Substitutions in a minibinder directed at a DUF6933 domain-containing protein

The target was a DUF6933 domain-containing protein, represented by a sequence that may be only one of its domains: MKRTKIHTTKKLQKLVKKLISTDQNHDSGKLGKWNGTVFYVDRKKCWLLTNGLTKYNVILTDIKASDLTNIDSIFKESFFGQLVYDGIITDFEKLDLIIGQLEFLPTDNDRKTTGYQNHRLRDLDWWKYEFGSLENMPIKDLTNRLNTSPIHIGKGHKTSDYTDSIKEMEKLLAE

Its binding site combined a helical surface with neighbouring loops, and was approached by a 63-residue minibinder with this starting sequence: MREEIKEYFLKNKDKIKNAEDFVKIFIEAFSELIEKYGEEEAEKYYDELFQIFVFLYRVYILR

The two are predicted to dock like this:
């Protein structure tokens, strides 16, 4: 069975402390690892999960300690919902198999991905102010805006060195 | 360079309708910074300048 590795910031690690794994011998799933962190809206804990290969973002809202028992399902449903919202077609059964079980790990010190996340948290901070409350934030639409923004993946400064997270995730899922 | 990339975005924001426009305008802006400061100096700040442009794009264009 494949496992989907989620490397956690210190903030997220504290919330999933009992789930943190030290066993690193599992094969990576085809989507590779994700980096996860926490942000707050109205005292509610929300997770920003960013795929390391594609910089594709998924937001989980209002995650409580009681939700951790079902966190695999919550992630899969939210990720699938975001894929559909973003126009990436796959079926849930195939996505479920690709993801398998979540495995939470300490930080992998991937500064490129965590640096990207820090900028996205500033975007979310701006929208938090703009919309005023979690109930008023159109989470799938805001996450779509994160996923359609240009990212630099090449070594140069040509148009071919730029893409977006939706294009990269769609390619990865089609492989 | 930070204020210059912001000014460049704001001056050209009416030309930025999508991601293709974003990339073209950013490449032009960065080329001007290379001419002004030299390639080596501009490259040190490339990632920061790009992320400033991305932030402004999300706030003012994608809203």
């Amino acid at each position: 069975m494949k496992r989907t590795k989620i490397h956690t910031t210190k903030k997220l690690q504290k919330l999933v402390k009992k789930l943190i794994s030290t066993d690193q011998n599992h094969d990576s799933g085809k989507l590779g690892k994700w980096n996860g962190t926490v942000f707050y809206v109205d005292r509610k804990k929300c997770w920003l999960l960013t795929n390391g290969l594609t910089k594709y973002n998924v937001i989980l809202t209002d995650i409580k300690a009681s939700d951790l028992t079902n966190i695999d399902s919550i992630f899969k449903e939210s990720f699938f919902g975001q894929l559909v919202y973003d126009g990436i077609i796959t079926d849930f059964e195939k996505l479920d198999l690709i993801i398998g079980q979540l495995e939470f790990l300490p930080t992998d010190n991937d500064r490129k991905t965590t640096g990207y996340q820090n900028h996205r948290l500033r975007d979310l901070d701006w929208w938090k102010y703009e919309f005023g409350s979690l109930e008023n934030m159109p989470i799938k639409d805001l996450t779509n805006r994160l996923n359609t923004s240009p990212i630099h993946i090449g070594k140069g400064h040509k148009t071919s060195d730029y893409t977006d997270s939706i294009k990269e995730m769609e390619k990865l899922l089609a492989e | 360079m930070r204020e210059e990339i912001k000014e460049y975005f704001l001056k050209n924001k009416d030309k930025i309708k999508n991601a293709e426009d974003f990339v073209k305008i950013f490449i032009e802006a960065f080329s001007e910074l290379i001419e002004k400061y030299g390639e080596e100096e501009a490259e040190k700040y490339y990632d920061e300048l790009f992320q400033i442009f991305v932030f402004l794009y999300r706030v003012y264009i994608l809203r």

The target's helical surface was rich in charge, with R120, R122, D123 and R145 alongside the rings of H119, W126 and W127. Its loops offered P150 and I151 for nonpolar contact, S149 for hydrogen bonding, and H152, H157 and Y162 for either. The binder's second helix lay against the loops, while its third helix reached both regions. Every residue named here with a number above 100 belongs to the target, and all others belong to the binder.

All structures and effects on binding were computed, not measured. Each step altered the incumbent, the best design up to that point, and was judged against it.

1. Q to N at position 51 left predicted affinity essentially unchanged. Like glutamine, asparagine at this third-helix position rested against target H119 and hydrogen-bonded to R120. The amide apparently reached the same partners despite being one methylene shorter. The starting design remained the incumbent.

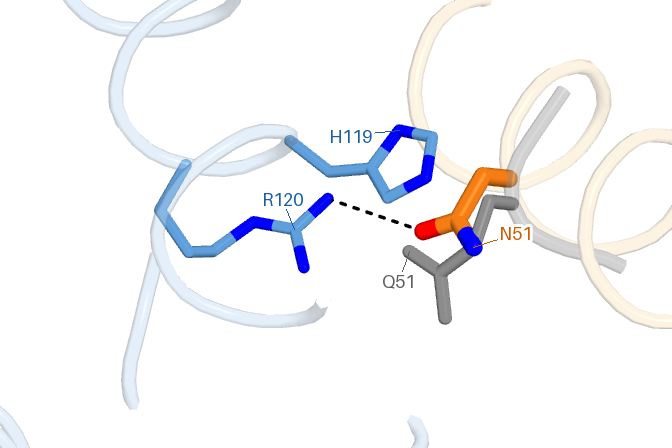
Q to N at position 51 beside target H119 and R120, with the old side chain gray, the new one orange and target residues blue. Only one of the repeated predictions is pictured each time, with dashes for its possible hydrogen bonds; some don't hold up in repeat predictions, and the text doesn't count them.

2. F to M at position 22, F to M at position 50 and R to D at position 63 gave a far lower predicted affinity. F22 had covered target P150, F50 had lain against P150, I151 and Y162, and the terminal R63 had shared a backbone hydrogen bond with R145. Exchanging rigid rings for flexible chains may have loosened the nonpolar patch, but the variant could not be placed reliably, and it was discarded.

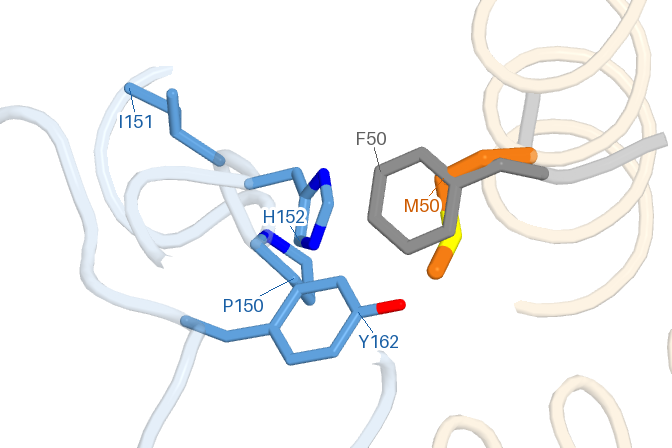
F to M at position 50, with target P150, I151, H152 and Y162.

3. With Y to H at position 46, Q to N at position 51 and V to K at position 59, the design outperformed the incumbent in silico by a wide margin. H46 kept the tyrosine's contacts with target H152 and H157 and its hydrogen bond to Y162, while adding a hydrogen bond to H157 and packing against Y162. N51 retained H119 and R120, and K59 lay on W126 as valine had. Elsewhere, D47 gained a salt bridge to K112 and F26 met Y162, while A19 and V23 left P150. The compact imidazole, able to donate and accept hydrogen bonds, was a plausible contributor, but its effect was not isolated. All three substitutions were carried forward.

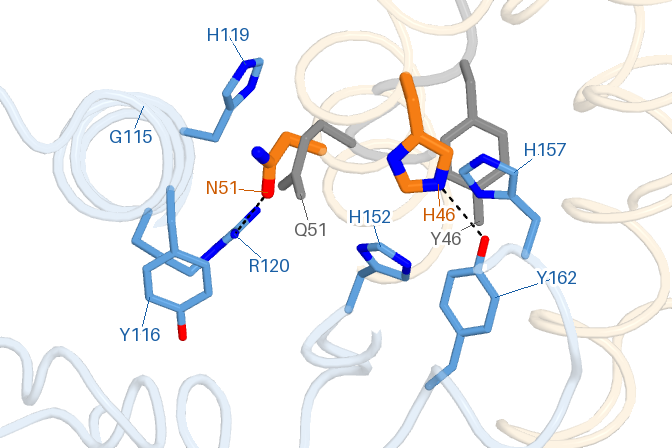
Y to H at position 46 and Q to N at position 51, with target H119, R120, H152, H157 and Y162.

4. F to L at position 50 made no appreciable difference to predicted affinity. Leucine lost the ring's contact with target P150 but kept I151, H152 and Y162, suggesting that this third-helix position did not require aromaticity. The incumbent retained F50.

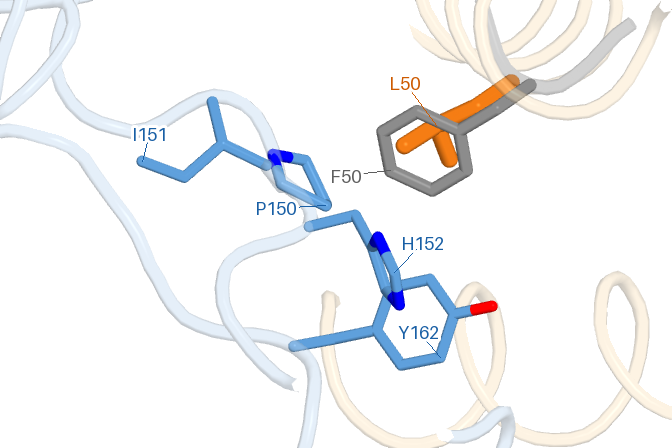
F to L at position 50, facing target P150, I151, H152 and Y162.

5. V to L at position 23, F to S at position 50 and I to Y at position 52 were together expected to reduce affinity greatly. V23 had sat against target T159 and Y162, F50 had covered the loop surface, and I52 had only grazed H119. A small, polar serine seemed a poor replacement for the ring, although added bulk at the other positions could also have mattered. No dependable bound arrangement emerged, and the incumbent stood.

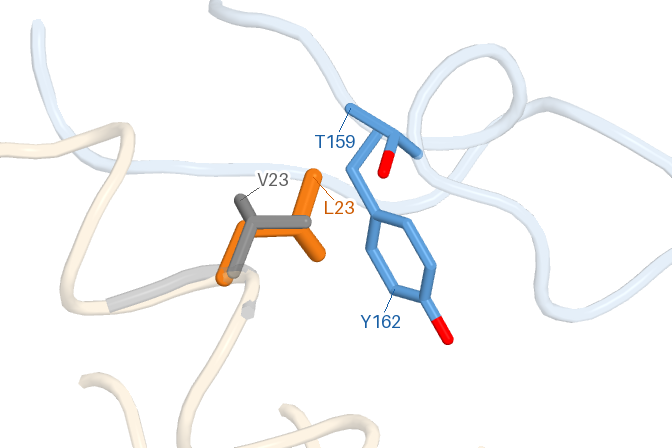
V to L at position 23, superimposed on the incumbent's pose near target T159 and Y162.

6. After F to I at position 50, R to K at position 58 and R to E at position 63, the modelled interface deteriorated sharply. Of the phenylalanine's partners, I50 kept only target Y162. K58 preserved contact with W127 and a hydrogen bond to S149, and formed a salt bridge with D123, but it lost arginine's bond to the R145 backbone and lay near the positive R120. E63 gained a backbone hydrogen bond to R145 while approaching the negative E130. Repulsion and thinner packing may have outweighed the new bonds. None of the substitutions was kept.

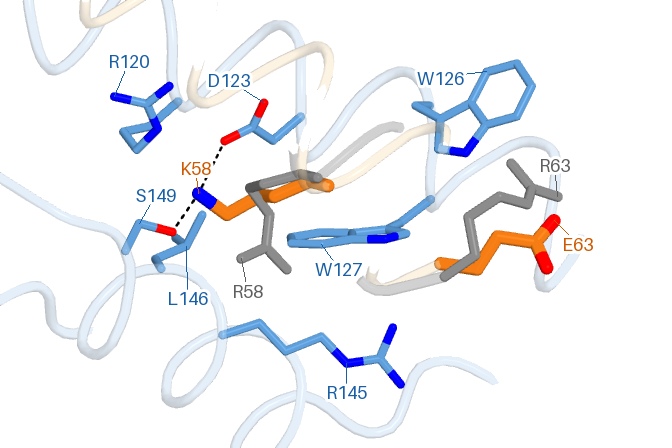
R to K at position 58 and R to E at position 63, with target R120, D123, W127, R145 and S149.

7. A variant with I to D at position 27, F to H at position 55 and R to N at position 58 underperformed in silico. H55 stayed against target R122 and added a hydrogen bond to D123, while N58 bonded to D123 and S149. On the second helix, however, I27 had fitted against H157, K158 and Y162, whereas aspartate scarcely reached H157. The lost nonpolar cover may have cost more than the polar contacts returned, and the variant was set aside.

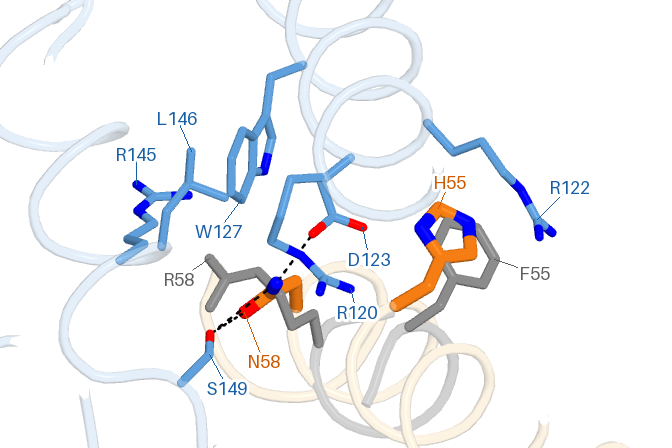
R to N at position 58 and F to H at position 55, with target R122, D123, W127, R145 and S149.

8. F to D at position 30, N to T at position 51 and K to V at position 59 made predicted affinity much lower. D30 still touched target H157 and even hydrogen-bonded to it, but T51 lost the bond to R120, V59 lost steady contact with W126, and the salt bridge from D47 to K112 disappeared. Placing a carboxylate where a ring had been may also have carried a desolvation cost. The incumbent was unchanged.

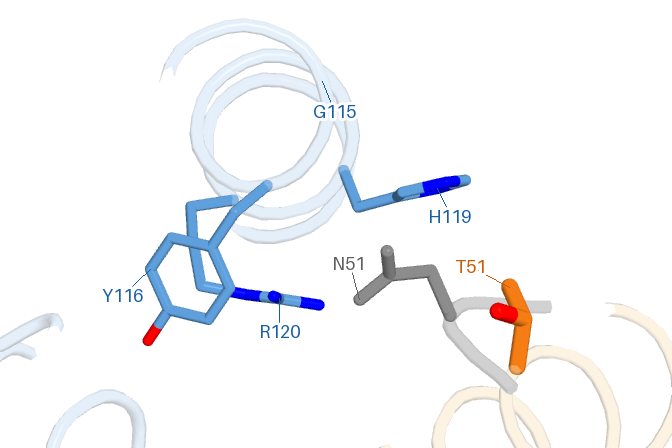
N to T at position 51, near target G115, Y116, H119 and R120.

9. F to G at position 50 was expected to reduce affinity. Lacking a side chain, glycine gave up the contacts with target P150, I151, H152 and Y162, and Y57 also left P150. Since leucine had been tolerated, the likely cause was missing nonpolar volume, perhaps compounded by glycine's low helix propensity. F50 stayed.

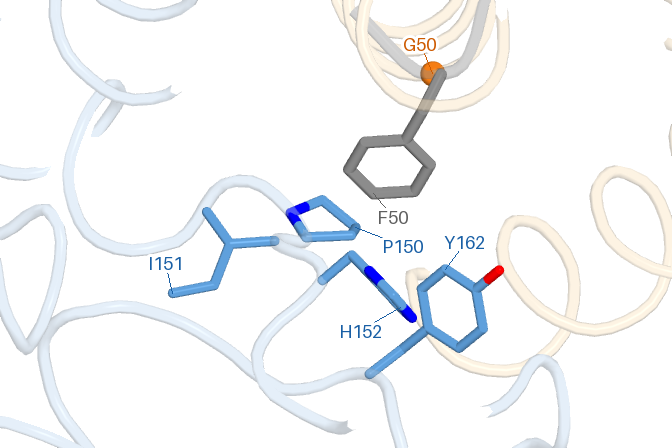
F to G at position 50, opposite target P150, I151, H152 and Y162.

10. E to L at position 48, I to Q at position 52 and K to F at position 59 produced a design roughly level with the incumbent in silico. Position 48 only brushed target H119 in either form, Q52 exchanged a marginal contact with H119 for a hydrogen bond to R122, and F59 took over lysine's place on W126. The extra bond brought no evident net benefit, and the set was not adopted.

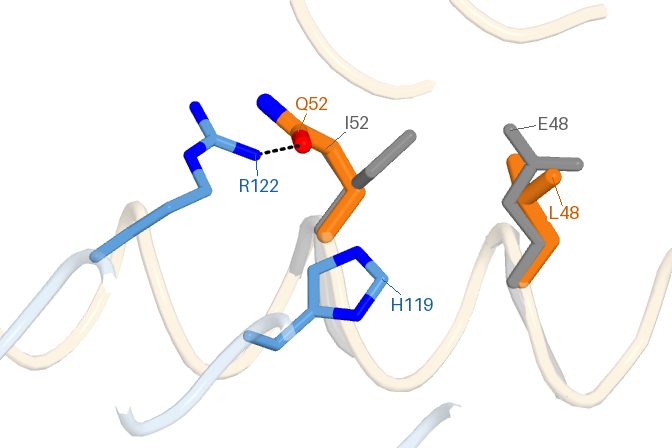
I to Q at position 52 and E to L at position 48, with target H119 and R122.

11. With F to I at position 50 alone, predicted affinity held about steady. Isoleucine retained target I151 and Y162 but lost P150 and H152. Leucine had kept those first two partners as well, which suggested that they mattered most. This substitution by itself therefore did not explain the decline in step 6. The incumbent kept its phenylalanine.

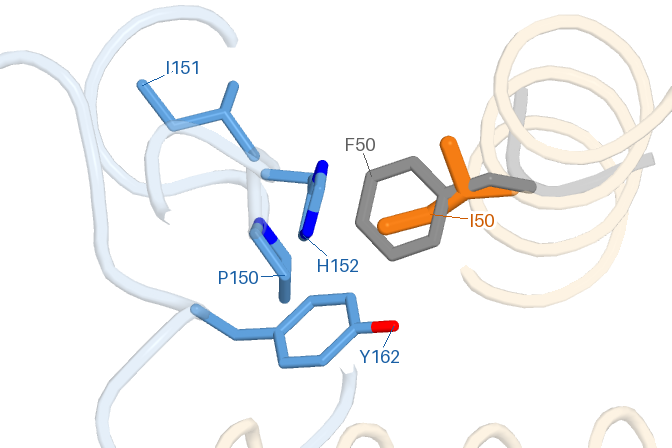
F to I at position 50, alongside target P150, I151, H152 and Y162.

12. The combination of F to V at position 22, I to D at position 27 and H to Y at position 46 underperformed severely in silico. It altered residues that had engaged target P150, H152, H157, K158 and Y162, shrinking one hydrophobe, charging another and restoring the original tyrosine. The hold on the loops was probably weakened in several places, but the variant's placement was too uncertain to show how. It was dropped.

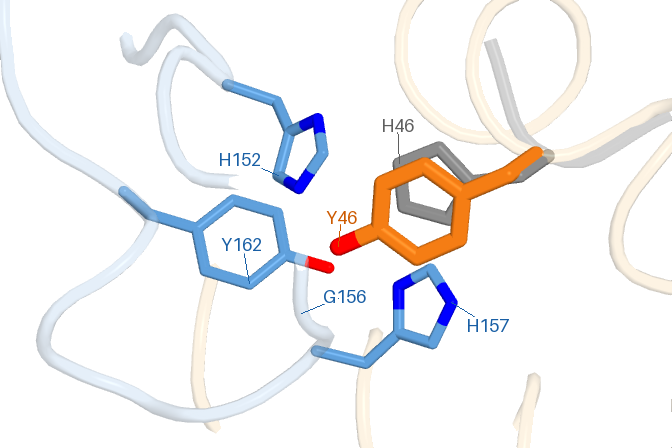
H to Y at position 46, overlaid on the incumbent's pose with target H152, G156, H157 and Y162.

13. E to A at position 43, H to N at position 46 and F to W at position 50 led to far lower predicted affinity. Alanine could not replace the hydrogen bond from E43 to target H157, asparagine lacked the ring that had lain among H152, H157 and Y162, and tryptophan may have crowded the surface F50 had occupied. Without a trustworthy model of the complex, these explanations remained conjectural. The incumbent stood.

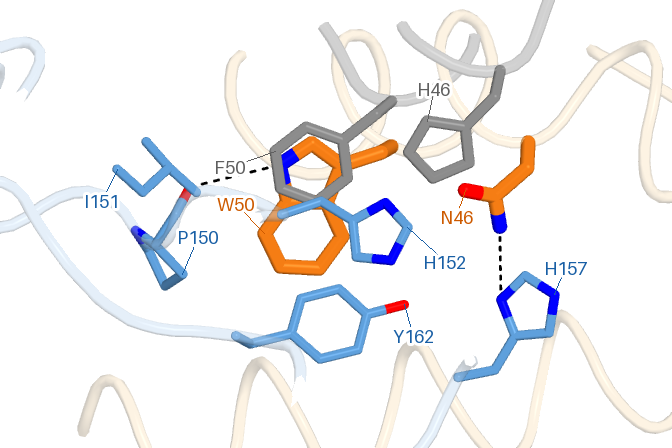
F to W at position 50 and H to N at position 46, with target P150, I151, H152, H157 and Y162.

14. R to H at position 58 was expected to enhance affinity. Arginine had bonded to the backbone of target R145, but at the price of bringing like charges together. Histidine kept the contact with W127 and the hydrogen bond to S149, and both touched and bonded to D123. Elsewhere, A19 and V23 returned to P150 and F55 reached W126, although F50 left H152 and Y57 left P150. A largely neutral ring plausibly satisfied the polar groups without repelling the target's arginines. Asparagine had found the same partners in step 7, where its companion substitutions may have masked a benefit. H58 joined the incumbent.

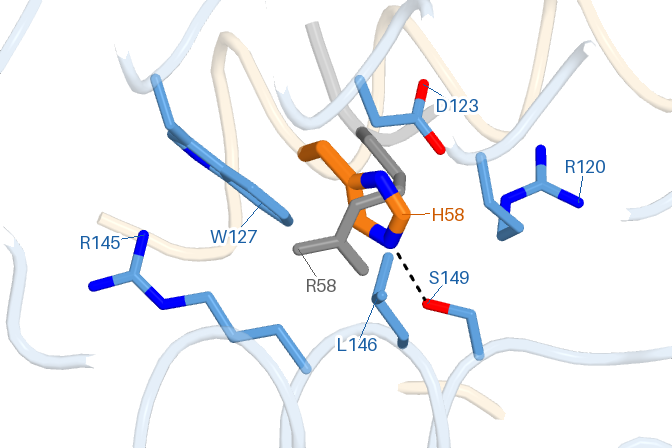
R to H at position 58, among target R120, D123, W127, R145, L146 and S149.

15. V to F at position 23 caused the modelled interface to deteriorate greatly. The ring kept valine's contacts with target P150 and Y162 but traded T159 for T163. Meanwhile A19 left P150, F55 left W126, and L62 lost its backbone hydrogen bond to R145. Such scattered losses suggested that the larger side chain disturbed the seating of the whole binder. V23 was retained.

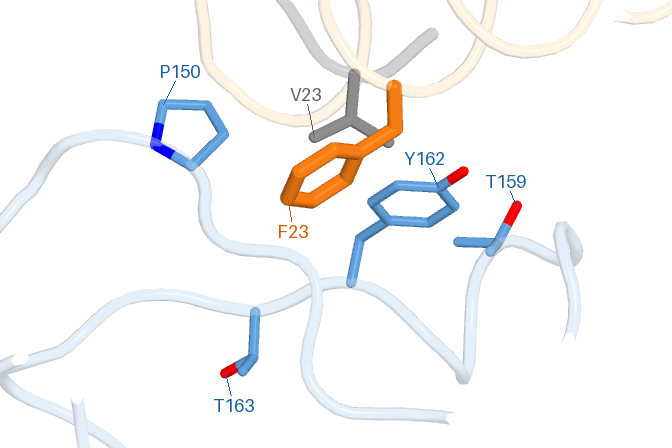
V to F at position 23, with target P150, T159, Y162 and T163.

16. Following I to W at position 27, F to W at position 50 and F to Q at position 55, predicted affinity was much lower. W50 kept the phenylalanine's partners and bonded to the backbone of target P150, while Q55 bonded to H119 but gave up D123 and W126. W27 held only H157, losing K158 and Y162, and V23 came away from P150 and T159. The bulky indoles may have displaced the second helix at a cost the new hydrogen bonds could not repay. The variant was discarded.

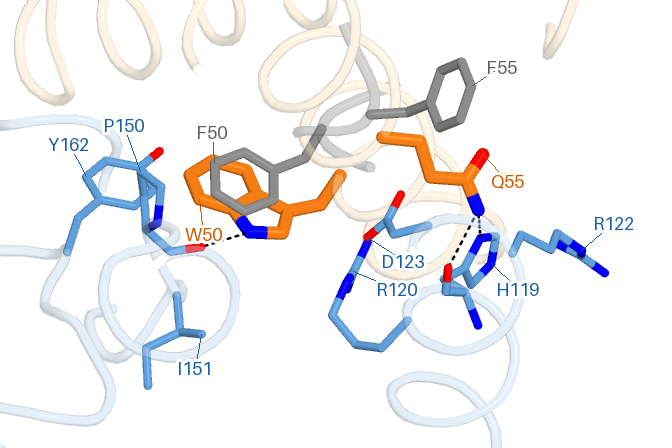
F to W at position 50 and F to Q at position 55, with target H119, R122, P150, I151 and Y162.

17. With E to K at position 43, N to E at position 51 and V to I at position 54, the modelled interface improved. E51 stayed against target H119 and replaced the hydrogen bond to R120 with a salt bridge. I54 settled onto P150, which valine had only skimmed. K43 gave up glutamate's hydrogen bond to H157, and V23 and F55 lost some packing. Charge pairing and better nonpolar filling were reasonable explanations for the net gain, though no substitution was tested alone. All three entered the incumbent.

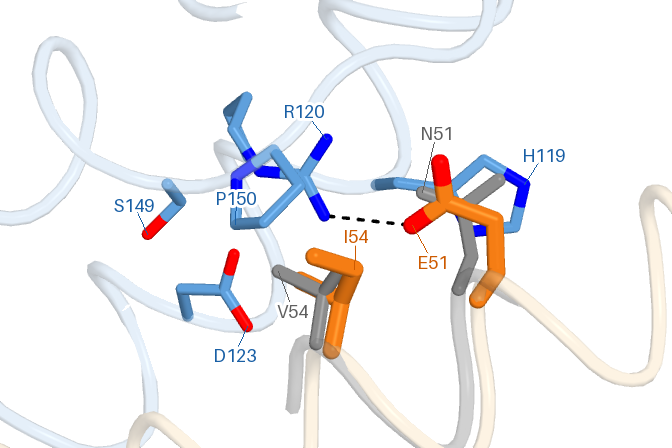
V to I at position 54 and N to E at position 51, with target H119, R120, D123, S149 and P150.

18. Y to H at position 57 underperformed in silico. Tyrosine had made only glancing contact with target S149 and P150, and histidine made none that persisted. That small local difference did not readily explain the result, but lost contacts from A19 to P150, F26 to Y162 and R63 to R145 hinted that the larger ring supported the interface indirectly. Y57 was kept.

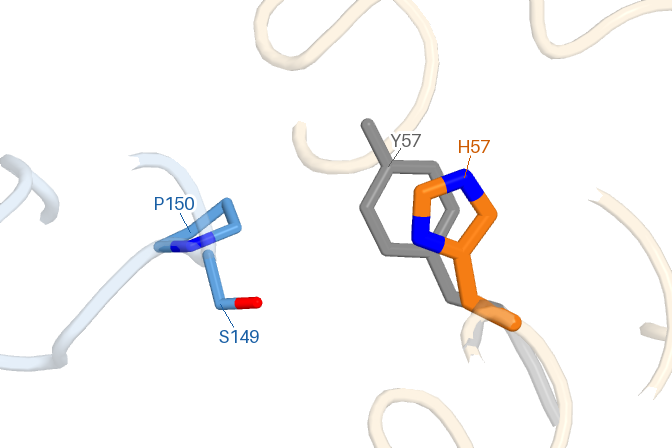
Y to H at position 57, with target S149 and P150.

The best design overall was the one from step 17, which also carried the substitutions of steps 3 and 14 at positions 46, 58 and 59: MREEIKEYFLKNKDKIKNAEDFVKIFIEAFSELIEKYGEEEAKKYHDELFEIFIFLYHKYILR

It differed from the start by K43, H46, E51, I54, H58 and K59. Its predicted affinity was far higher, and its interface was modelled with confidence.

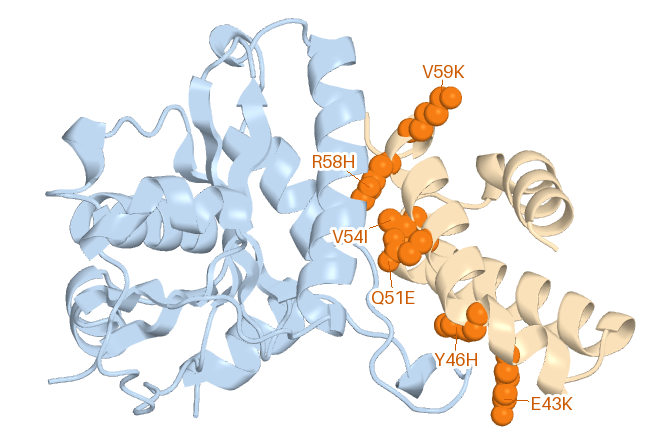
The whole final complex, with the target pale blue, the binder pale orange and side chains that differ from the start as orange spheres.

Against the target's loops, the predictions favored closely fitted nonpolar side chains. A19, F22, V23 and I54 gathered around P150, while F26, I27, F30 and I34 covered the stretch from H157 to Y162. Position 50 was served about equally by F, L or I, but less well by glycine. Position 23 preferred valine to phenylalanine, and position 57 preferred tyrosine to histidine. Aspartate at 27 or 30 and tryptophan at 27 or 50 appeared only in combinations that underperformed, which argued for avoiding them without fixing individual blame.

At the polar groups, the predictions favored matched hydrogen bonds and charges. The clearest case was histidine in place of arginine at 58, bonding to target D123 and S149 beside W127. Histidine at 46 against H152 and Y162, and glutamate at 51 opposite R120, were supported only as parts of combinations, as was lysine at 59 on W126. Added hydrogen bonds did not rescue variants that lost their fit against the loops. The best modelled binder preserved that fit, offered an acid to R120 and kept positive charge away from position 58.